# Substitutions in an antibody Fv modelled against a DUF1104 protein

The target is a DUF1104 domain-containing protein from Campylobacterales, possibly a single domain of it.

Target sequence: MKKKIILFFLITSFVFAKVDYSEMSTQELIAIMGYVKDKNKKQFVRELNSRTSTMSEKEKQNYKNNLPKLNK

The binder is an antibody Fv with heavy (HC) and light (LC) variable domains, numbered sequentially along each chain.

Starting design: VH: EVQLVESGGDLVKPGGSLKLSCAASGFRNFKPAMSWVRQTPDKRLEWVATIDDDGGDTYYPDTVKGRFTISRDNAKNTLYLQMSSLKSEDTAMYYCTRLLFTREVPFLLFFYWGQGTSVTVSS VL: NIMMTQSPSSLAVSAGEKVTMNCKSSQSLYDEEDGIDLLAWYQQKPGQSPKLLIYWNGNRSSGVPDRFTGSGSGTDFTLTISSVQTEDLAVYYCHQGFGGPPYTFGGGTKLEIK

The two are predicted to dock like this:
Amino acid sequence: MKKKIILFFLITSFVFAKVDYSEMSTQELIAIMGYVKDKNKKQFVRELNSRTSTMSEKEKQNYKNNLPKLNK
Amino acid sequence: EVQLVESGGDLVKPGGSLKLSCAASGFRNFKPAMSWVRQTPDKRLEWVATIDDDGGDTYYPDTVKGRFTISRDNAKNTLYLQMSSLKSEDTAMYYCTRLLFTREVPFLLFFYWGQGTSVTVSS
Amino acid sequence: NIMMTQSPSSLAVSAGEKVTMNCKSSQSLYDEEDGIDLLAWYQQKPGQSPKLLIYWNGNRSSGVPDRFTGSGSGTDFTLTISSVQTEDLAVYYCHQGFGGPPYTFGGGTKLEIK
């Protein structure tokens, strides 16, 4: 907990100011399925769905495997 | 298709200097944090350096701190590692990596890897 | 610094056999706030760079077949290959990105196919 809080503040200072879902790769979006907070889930799903027509076969399989993790 | 390609590895003498480059292509943007990870001849992996999106914050283990400098040129989609005061222990394959980001849970994952560039420090 | 210890250092099995390899951290990698064990597994095939294999609570990276399973929690983690294939010849590394720098790898487990 406490070590993660220190790392979180350092990485959050990097990360929250600098990355949004539209800037992530399709593989990166698939990797975080199930880890997006409820308040951001609609924005995340919108971006992820815009990628489905260009996914490779391996990406489609991983996407399908991770769908149950979205809980919606 | 995303790609990271390292270059600049060479044979150098102890005490020498070398600058490595990593060209990124196929990413939607280059902004995410980047790292260098090295693999020594005994096949052990060691994290070497991390840089934020702007180059404002950099992080190093004690083994290279003060001798190595990570930098980036986002206009050229290029990551660099300036190495000085090289030792035989710095002999390794050097990999460029792109880190996975998330707003919700910051994790350090080496998500994309280049093919590596070889550095040999020998008399 | 968090030490990562892998065992065994190497093993050889026949294709089709089950393989288990272990990774132990010197302190817990479990984040109670997010419910995530902050450990990853990397696979490095001969002549190739490492690639992400398993991350966070046993998730498979893209393209990783179902025969690979990551399990365990806290300080004790296991990578299992349920039916080894010849293309699984590799060194497998565990890695922690939990407590901040330095980020540390295990020493690796070399898997050979008889």
């Amino acid at each position: 907990m406490k070590k993660k809080i220190i790392l979180f503040f350092l990485i959050t200072s990097f990360v929250f100011a600098k990355v949004d879902y539209s800037e992530m790769s399709t593989q990166e979006l698939i990797a975080i399925m199930g880890y997006v907070k409820d308040k951001n889930k609609k924005q995340f799903v919108r971006e992820l769905n815009s990628r489905t027509s260009t996914m490779s076969e391996k990406e489609k399989q991983n996407y399908k495997n991770n769908l149950p993790k979205l809980n919606k | 298709e995303v790609q990271l390609v390292e270059s600049g590895g060479d044979l150098v003498k102890p005490g020498g200097s070398l600058k490595l480059s990593c060209a990124a292509s196929g990413f939607r943007n280059f902004k995410p944090a980047m790292s260098w990870v090295r693999q020594t001849p005994d096949k052990r992996l060691e994290w070497v350096a991390t840089i934020d999106d702007d180059g404002g914050d950099t992080y190093y283990p004690d083994t290279v701190k003060g001798r190595f400098t990570i930098s980036r040129d986002n206009a050229k989609n290029t990551l660099y590692l300036q190495m000085s005061s090289l030792k035989s222990e710095d002999t390794a394959m050097y990999y460029c990596t792109r880190l996975l980001f998330t707003r919700e849970v910051p994790f350090l994952l080496f998500f994309y890897w280049g093919q590596g560039t070889s550095v040999t420090v020998s008399s | 610094n968090i030490m990562m210890t892998q065992s065994p250092s190497s093993l050889a099995v026949s294709a089709g056999e089950k393989v288990t390899m272990n990774c132990k951290s010197s302190q817990s990698l479990y984040d109670e706030e997010d419910g995530i064990d902050l450990l990853a597994w990397y696979q490095q095939k001969p002549g190739q760079s490492p690639k992400l294999l398993i991350y966070w609570n046993g998730n498979r990276s893209s393209g990783v077949p179902d025969r690979f399973t990551g399990s365990g929690s806290g300080t004790d983690f296991t990578l299992t290959i349920s039916s080894v294939q010849t293309e699984d010849l590799a060194v497998y590394y565990c890695h922690q990105g939990f407590g901040g720098p330095p980020y540390t790898f295990g020493g690796g487990t070399k898997l050979e196919i008889k």

The site centres on a target helix carrying Q27, E28, A31 and I32 and the following loop, Y35 to K37. Y21, E23 and S25 precede this helix, and N62 lies in a later one. Nothing here is measured: every structure and effect is a prediction. Each candidate is built on the parent sequence, the best design so far.

## HC T102A/LC Y55F

HC T102, in CDR-H3, grazes target I32. LC Y55, a framework residue, rests against target A31 and hydrogen-bonds to its backbone. Set against the parent sequence, this candidate's predicted affinity comes out far behind.

No reliable pose emerges. Phenylalanine lacks the hydroxyl that reaches the A31 backbone, a plausible cause, although T102A may contribute.

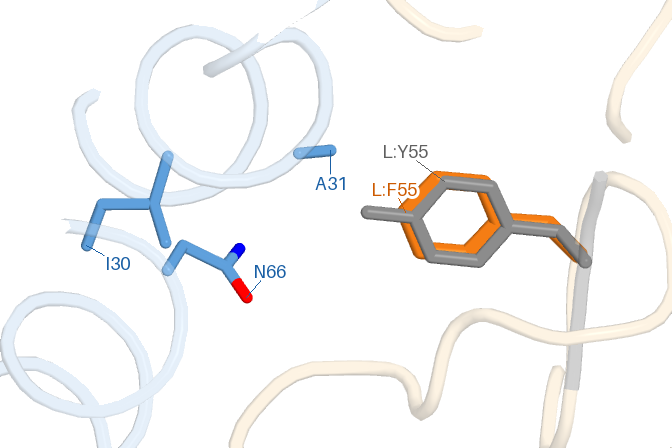
LC Y55F, laid onto the earlier pose near target I30, A31 and N66, with the old side chain gray, the new one orange and target residues blue. Throughout, dashed lines are the polar contacts of just the one model drawn; the text counts only contacts that most of the models share.

## HC F101D/LC Y55Q

HC F101, in CDR-H3, lies against target V15 and V19, while LC Y55 holds A31. Compared with the parent sequence, the candidate shows a large predicted loss of affinity.

The pose is again uncertain. Aspartate would put charge beside hydrophobic valines, and glutamine gives up the tyrosine ring; either could be responsible.

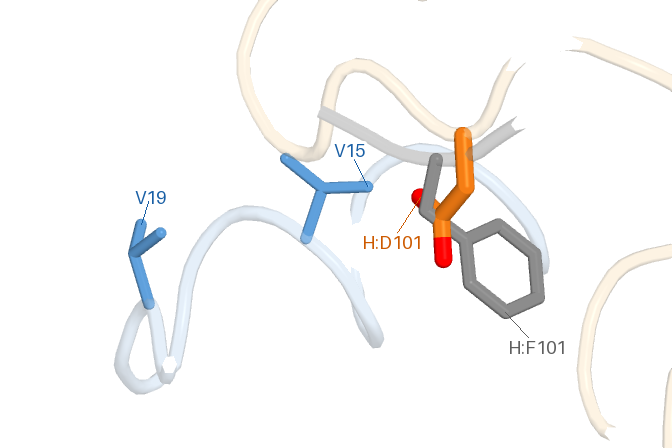
HC F101D with target V15 and V19.

## HC E104D

HC E104, in CDR-H3, hydrogen-bonds to target Y21 and N40 and contacts V36 and K37. If E104D is made, binding is predicted to be better.

Aspartate keeps these contacts and adds a hydrogen bond to the K37 backbone. As the pose shifts, LC N59 settles against target Y35 and LC D31 loses its salt bridge to target K4. The shorter side chain may seat the carboxylate more snugly in this setting. E104D enters the parent sequence.

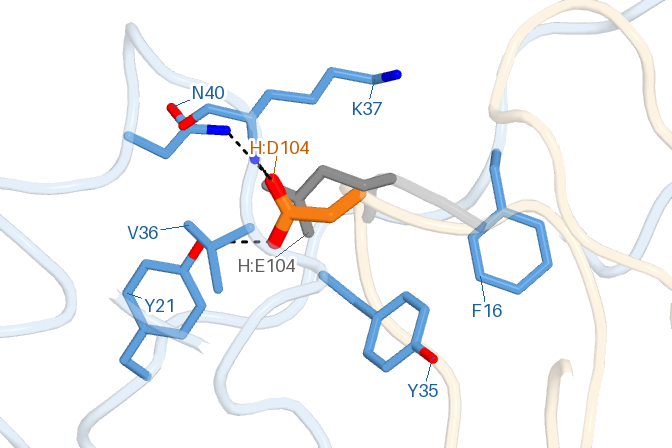
HC E104D with target Y21, V36, K37 and N40.

## HC R98K/F111L

In CDR-H3, R98 forms a salt bridge with target E28, and F111 covers Q27, E28 and A31. In the model, the pair seems to diminish affinity.

Lysine preserves the salt bridge, but leucine no longer reaches A31. The pose moves, and LC W56 leaves target I32. Reduced coverage of the helix is a likely cost, though the substitutions are not tested separately.

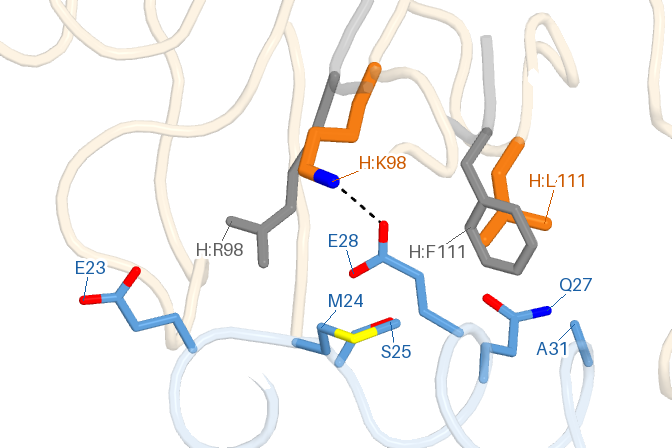
HC R98K/F111L with target Q27, E28 and A31.

## HC F101V/LC G100I

HC F101 now contacts target F16 and V19, and LC G100, in CDR-L3, brushes L7. This candidate is expected to keep roughly the affinity of the parent sequence.

In a shifted pose, valine has no persistent contact and isoleucine meets target K3. Neither position appears decisive, and the parent sequence stays.

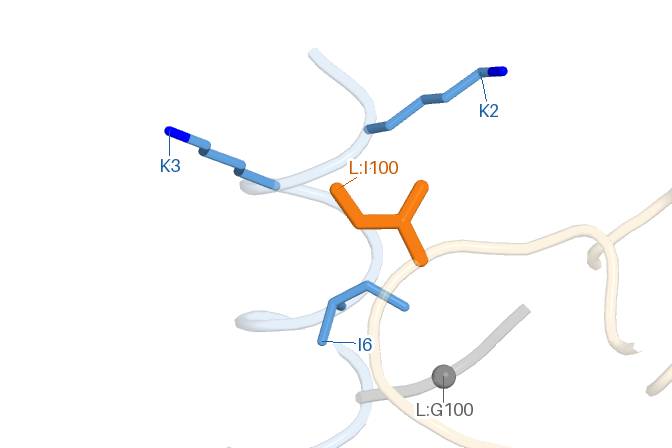
LC G100I near target K2, K3 and I6, with the old binder laid onto the new pose.

## LC N57D/S61N

Both positions are in CDR-L2: N57 lightly touches target Y35, and S61 has no consistent partner. The candidate's computed affinity comes out ahead of the parent sequence.

D57 hydrogen-bonds to Y35, while N61 only skims target N62. The pose adjusts, bonding the LC R60 backbone to N62 and bringing HC T102 against target M24, though LC W56 loses I32. A carboxylate is a good acceptor for a tyrosine hydroxyl, which may explain the gain, but the credit belongs to the pair. Both are carried forward.

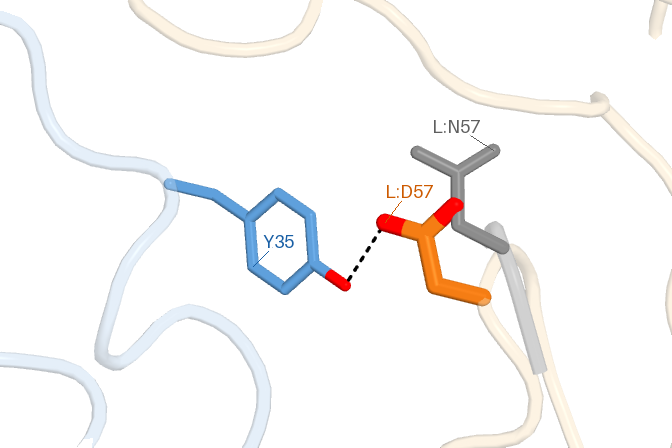
LC N57D with target Y35.

## HC D52E/L100P

HC D52, in CDR-H2, makes marginal contact with target F16. HC L100, in CDR-H3, sits against E28 and I32. Relative to the parent sequence, this candidate shows a steep drop in predicted affinity.

E52 grazes target I6, and proline retains the leucine's partners. The pose shifts, costing the LC R60 bond to N62 and the contact of LC S62 with target Q27. Proline may distort CDR-H3, since it restricts the backbone and removes an amide hydrogen.

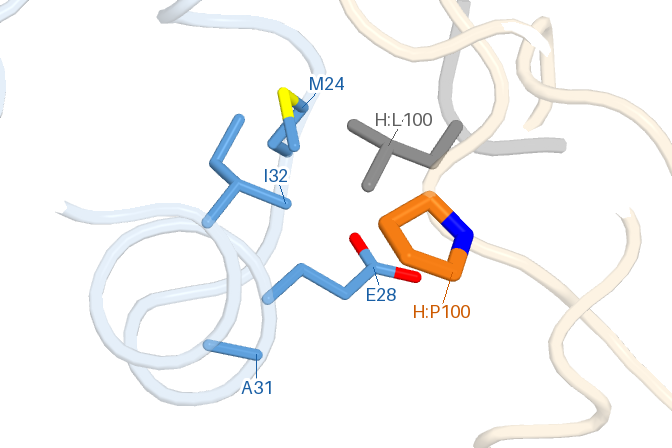
HC L100P with target M24, E28, A31 and I32.

## HC F101V

In the current parent sequence, HC F101 only brushes target V19. With F101V alone, predicted binding is comparable.

Valine and HC Y59 both meet target F16, while the LC R60 bond to N62 disappears. The aromatic ring seems dispensable, but the substitution offers no advantage and is not kept.

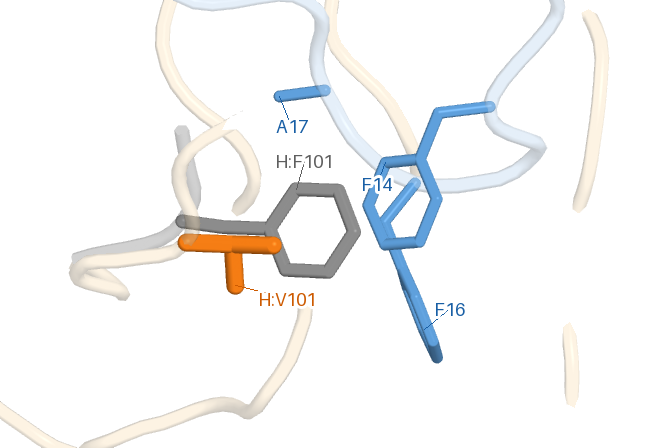
HC F101V with target F14, F16 and A17.

## HC D104E/LC G100Y

HC D104 hydrogen-bonds to target Y21, N40 and the K37 backbone, and touches V36. LC G100 has no stable contact. Together, the substitutions seem to leave modelled affinity intact.

The pose shifts; glutamate keeps Y21 and N40 but loses the backbone bond, and tyrosine reaches target I6. That contact may offset the reversal, or aspartate's advantage may depend on context. The parent sequence is unchanged.

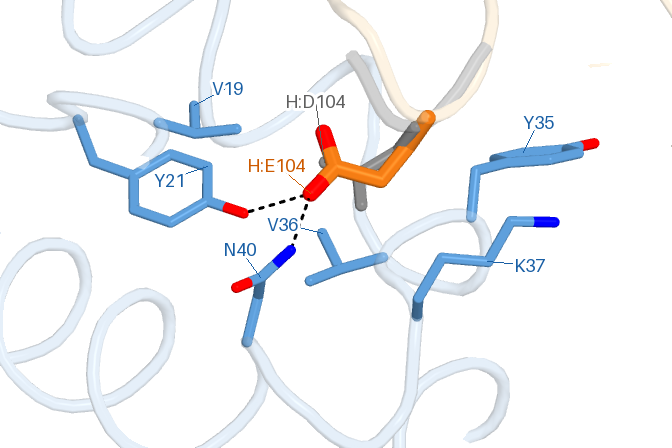
HC D104E near target Y21, V36, K37 and N40, with the old binder laid onto the new pose.

## HC L100P/Y112V

HC L100 contacts target E28 and I32. HC Y112, also in CDR-H3, hydrogen-bonds to S25 and lies against S25 and E28. This candidate is predicted to lose a great deal of affinity.

Proline again keeps its partners, but valine makes no lasting contact. In the altered pose, HC D104 leaves V36 and LC N59 loses packing against Y35. Loop strain and the missing tyrosine could both contribute.

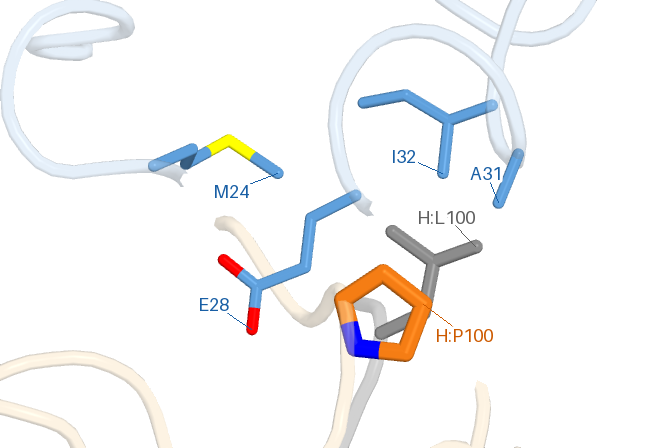
HC L100P near target E28, A31 and I32, with the old binder laid onto the new pose.

## HC D53Y

HC D53, in CDR-H2, skims target A17 and K18. Against the parent sequence, the predicted affinity of D53Y comes out even.

Tyrosine rests on A17, probably too peripheral a contact to matter. It is not retained.

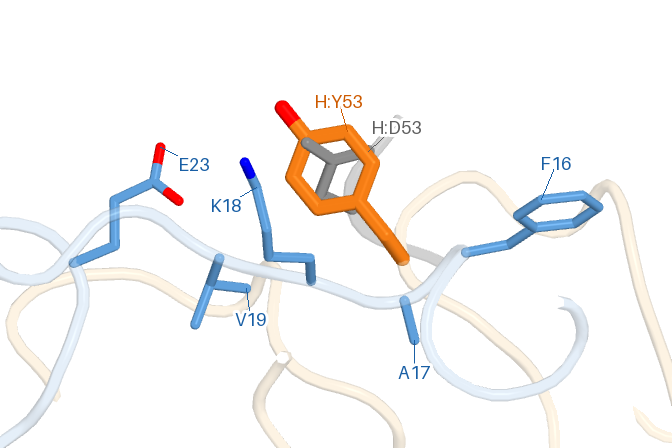
HC D53Y with target F16, A17 and K18.

## HC F101Y

HC F101 has just its faint contact with target V19. Compared with the parent sequence, F101Y shows essentially no change in computed affinity.

Tyrosine contacts target F16, as valine did, suggesting a permissive position. F101 stays.

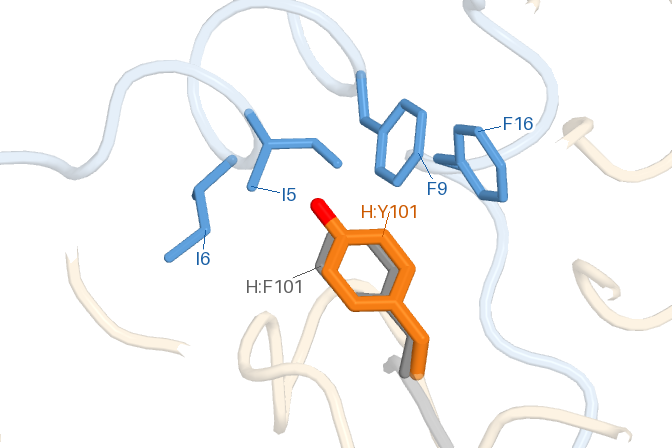
HC F101Y near target I5, I6, F9 and F16, with the old binder laid onto the new pose.

## HC L108I

HC L108, in CDR-H3, has no regular target partner. If L108I is made, binding is expected to be comparable.

Isoleucine picks up target F14, but this hydrophobic contact apparently adds little, and the substitution is dropped.

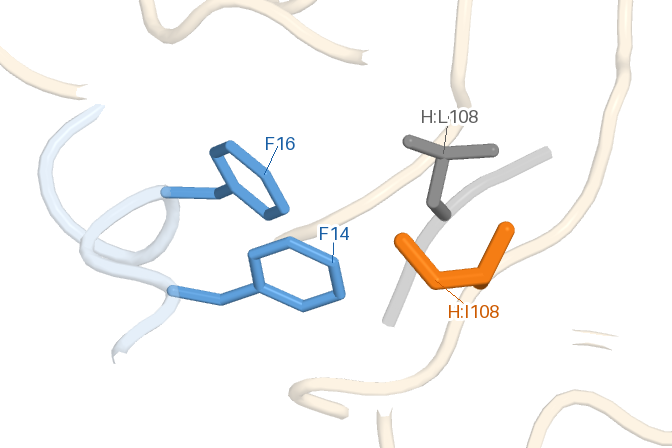
HC L108I with target F14 and F16.

## LC Y55V/P101Q

LC Y55 packs and hydrogen-bonds at target A31, whereas LC P101, in CDR-L3, makes no sustained contact. The pair seems to diminish predicted affinity sharply.

Neither new residue engages the target, and LC R60 and S62 lose their contacts with N62 and Q27, respectively. Valine is short and has no hydroxyl, so losing A31 is the likelier cause, although removing proline could also reshape CDR-L3.

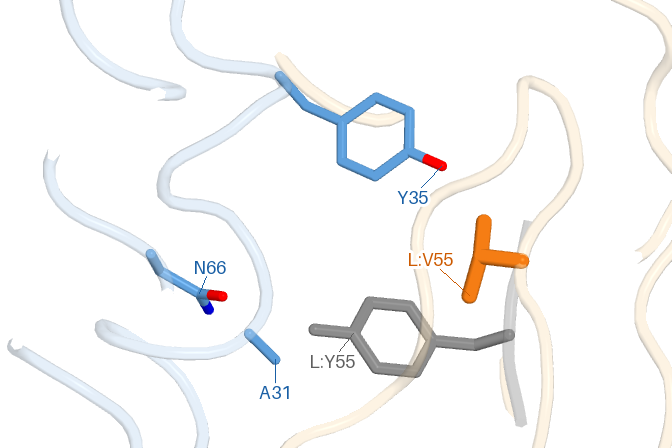
LC Y55V with target A31, Y35 and N66.

## HC N29S/LC G100S

HC N29, in CDR-H1, rests against target E23, and LC G100 remains without a partner. This candidate is predicted to gain affinity.

S29 keeps the packing and adds a hydrogen bond to E23, while LC S100 forms no steady contact. A short hydroxyl donor suits a carboxylate, making N29S the more plausible contributor, though it is not isolated. Both join the parent sequence.

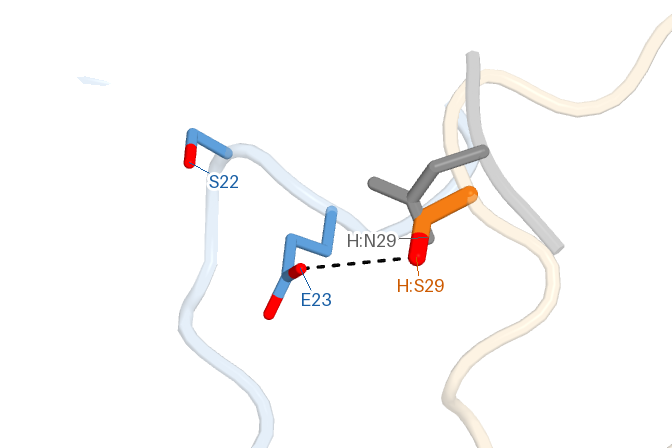
HC N29S with target S22 and E23.

## HC F107L/LC I36T

HC F107, in CDR-H3, has no consistent target contact. LC I36, in CDR-L1, leans on target Y35. The candidate's modelled affinity comes out behind the parent sequence.

The pose shifts, leucine finds no partner, and threonine only grazes Y35. A smaller, more polar side chain probably covers the ring less well; an indirect effect of F107L remains possible.

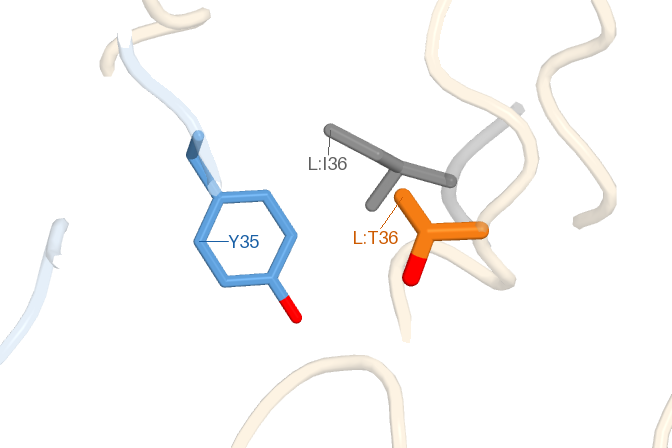
LC I36T with target Y35.

## LC D34R/Y55D

LC D34, in CDR-L1, forms a salt bridge with target K37, and LC Y55 engages A31. Compared with the parent sequence, the candidate shows a large loss of predicted affinity.

Arginine places positive charge next to K37. Aspartate abandons A31 and just touches Y35, while LC I36 loses Y35 and HC D104 loses packing against K37. Repulsion and the missing tyrosine probably both matter.

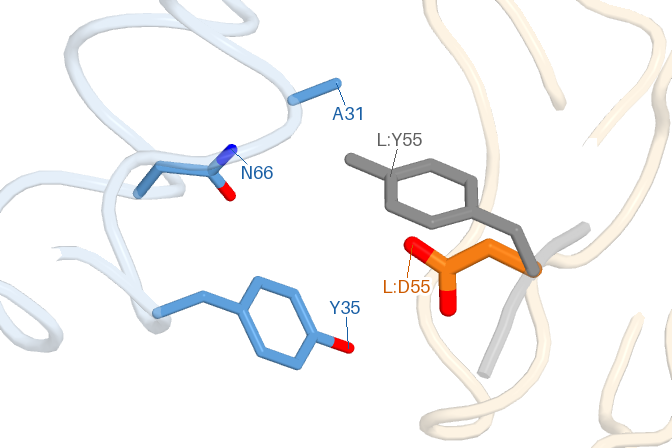
LC Y55D with target A31, Y35 and N66.

## The resulting design

The best design carries HC N29S/E104D and LC N57D/S61N/G100S. Its predicted binding is far better than that of the starting design, and its interface is modelled with confidence.

Final design: VH: EVQLVESGGDLVKPGGSLKLSCAASGFRSFKPAMSWVRQTPDKRLEWVATIDDDGGDTYYPDTVKGRFTISRDNAKNTLYLQMSSLKSEDTAMYYCTRLLFTRDVPFLLFFYWGQGTSVTVSS VL: NIMMTQSPSSLAVSAGEKVTMNCKSSQSLYDEEDGIDLLAWYQQKPGQSPKLLIYWDGNRNSGVPDRFTGSGSGTDFTLTISSVQTEDLAVYYCHQGFGSPPYTFGGGTKLEIK

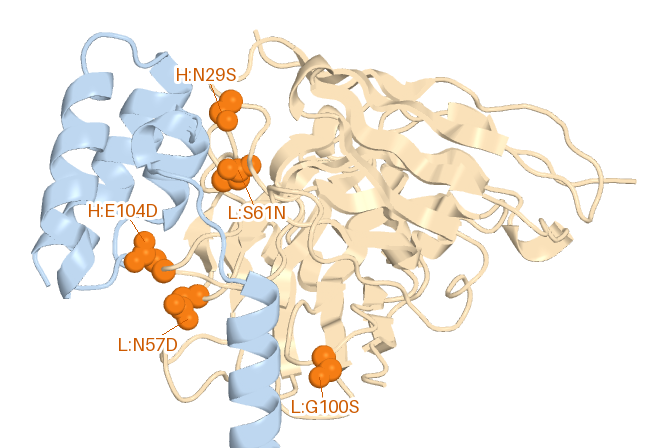
The whole final complex, with the target pale blue, the binder pale orange and side chains that differ from the start as orange spheres.

## What the predictions favor

Along the central helix, the predictions favor tyrosine at LC 55 for the target A31 backbone, hydrophobic cover from HC L100 and F111, a positive residue at HC 98 for E28, and HC Y112 for S25.

At the following loop, they favor acids at HC 104, with a context-dependent preference for aspartate, and at LC 34 opposite target K37. Target Y35 is best served by hydrophobic LC I36 and an acceptor such as LC D57. Target E23 suits a small donor such as HC S29.

HC 53, 101 and 108 and LC 100 tolerate several substitutions, but added contacts toward the target's N-terminus bring no clear predicted gain. The changes to avoid, all inferred from paired substitutions, are replacing LC Y55, proline at HC 100, positive charge beside K37, and smaller side chains at HC 111, HC 112 or LC 36.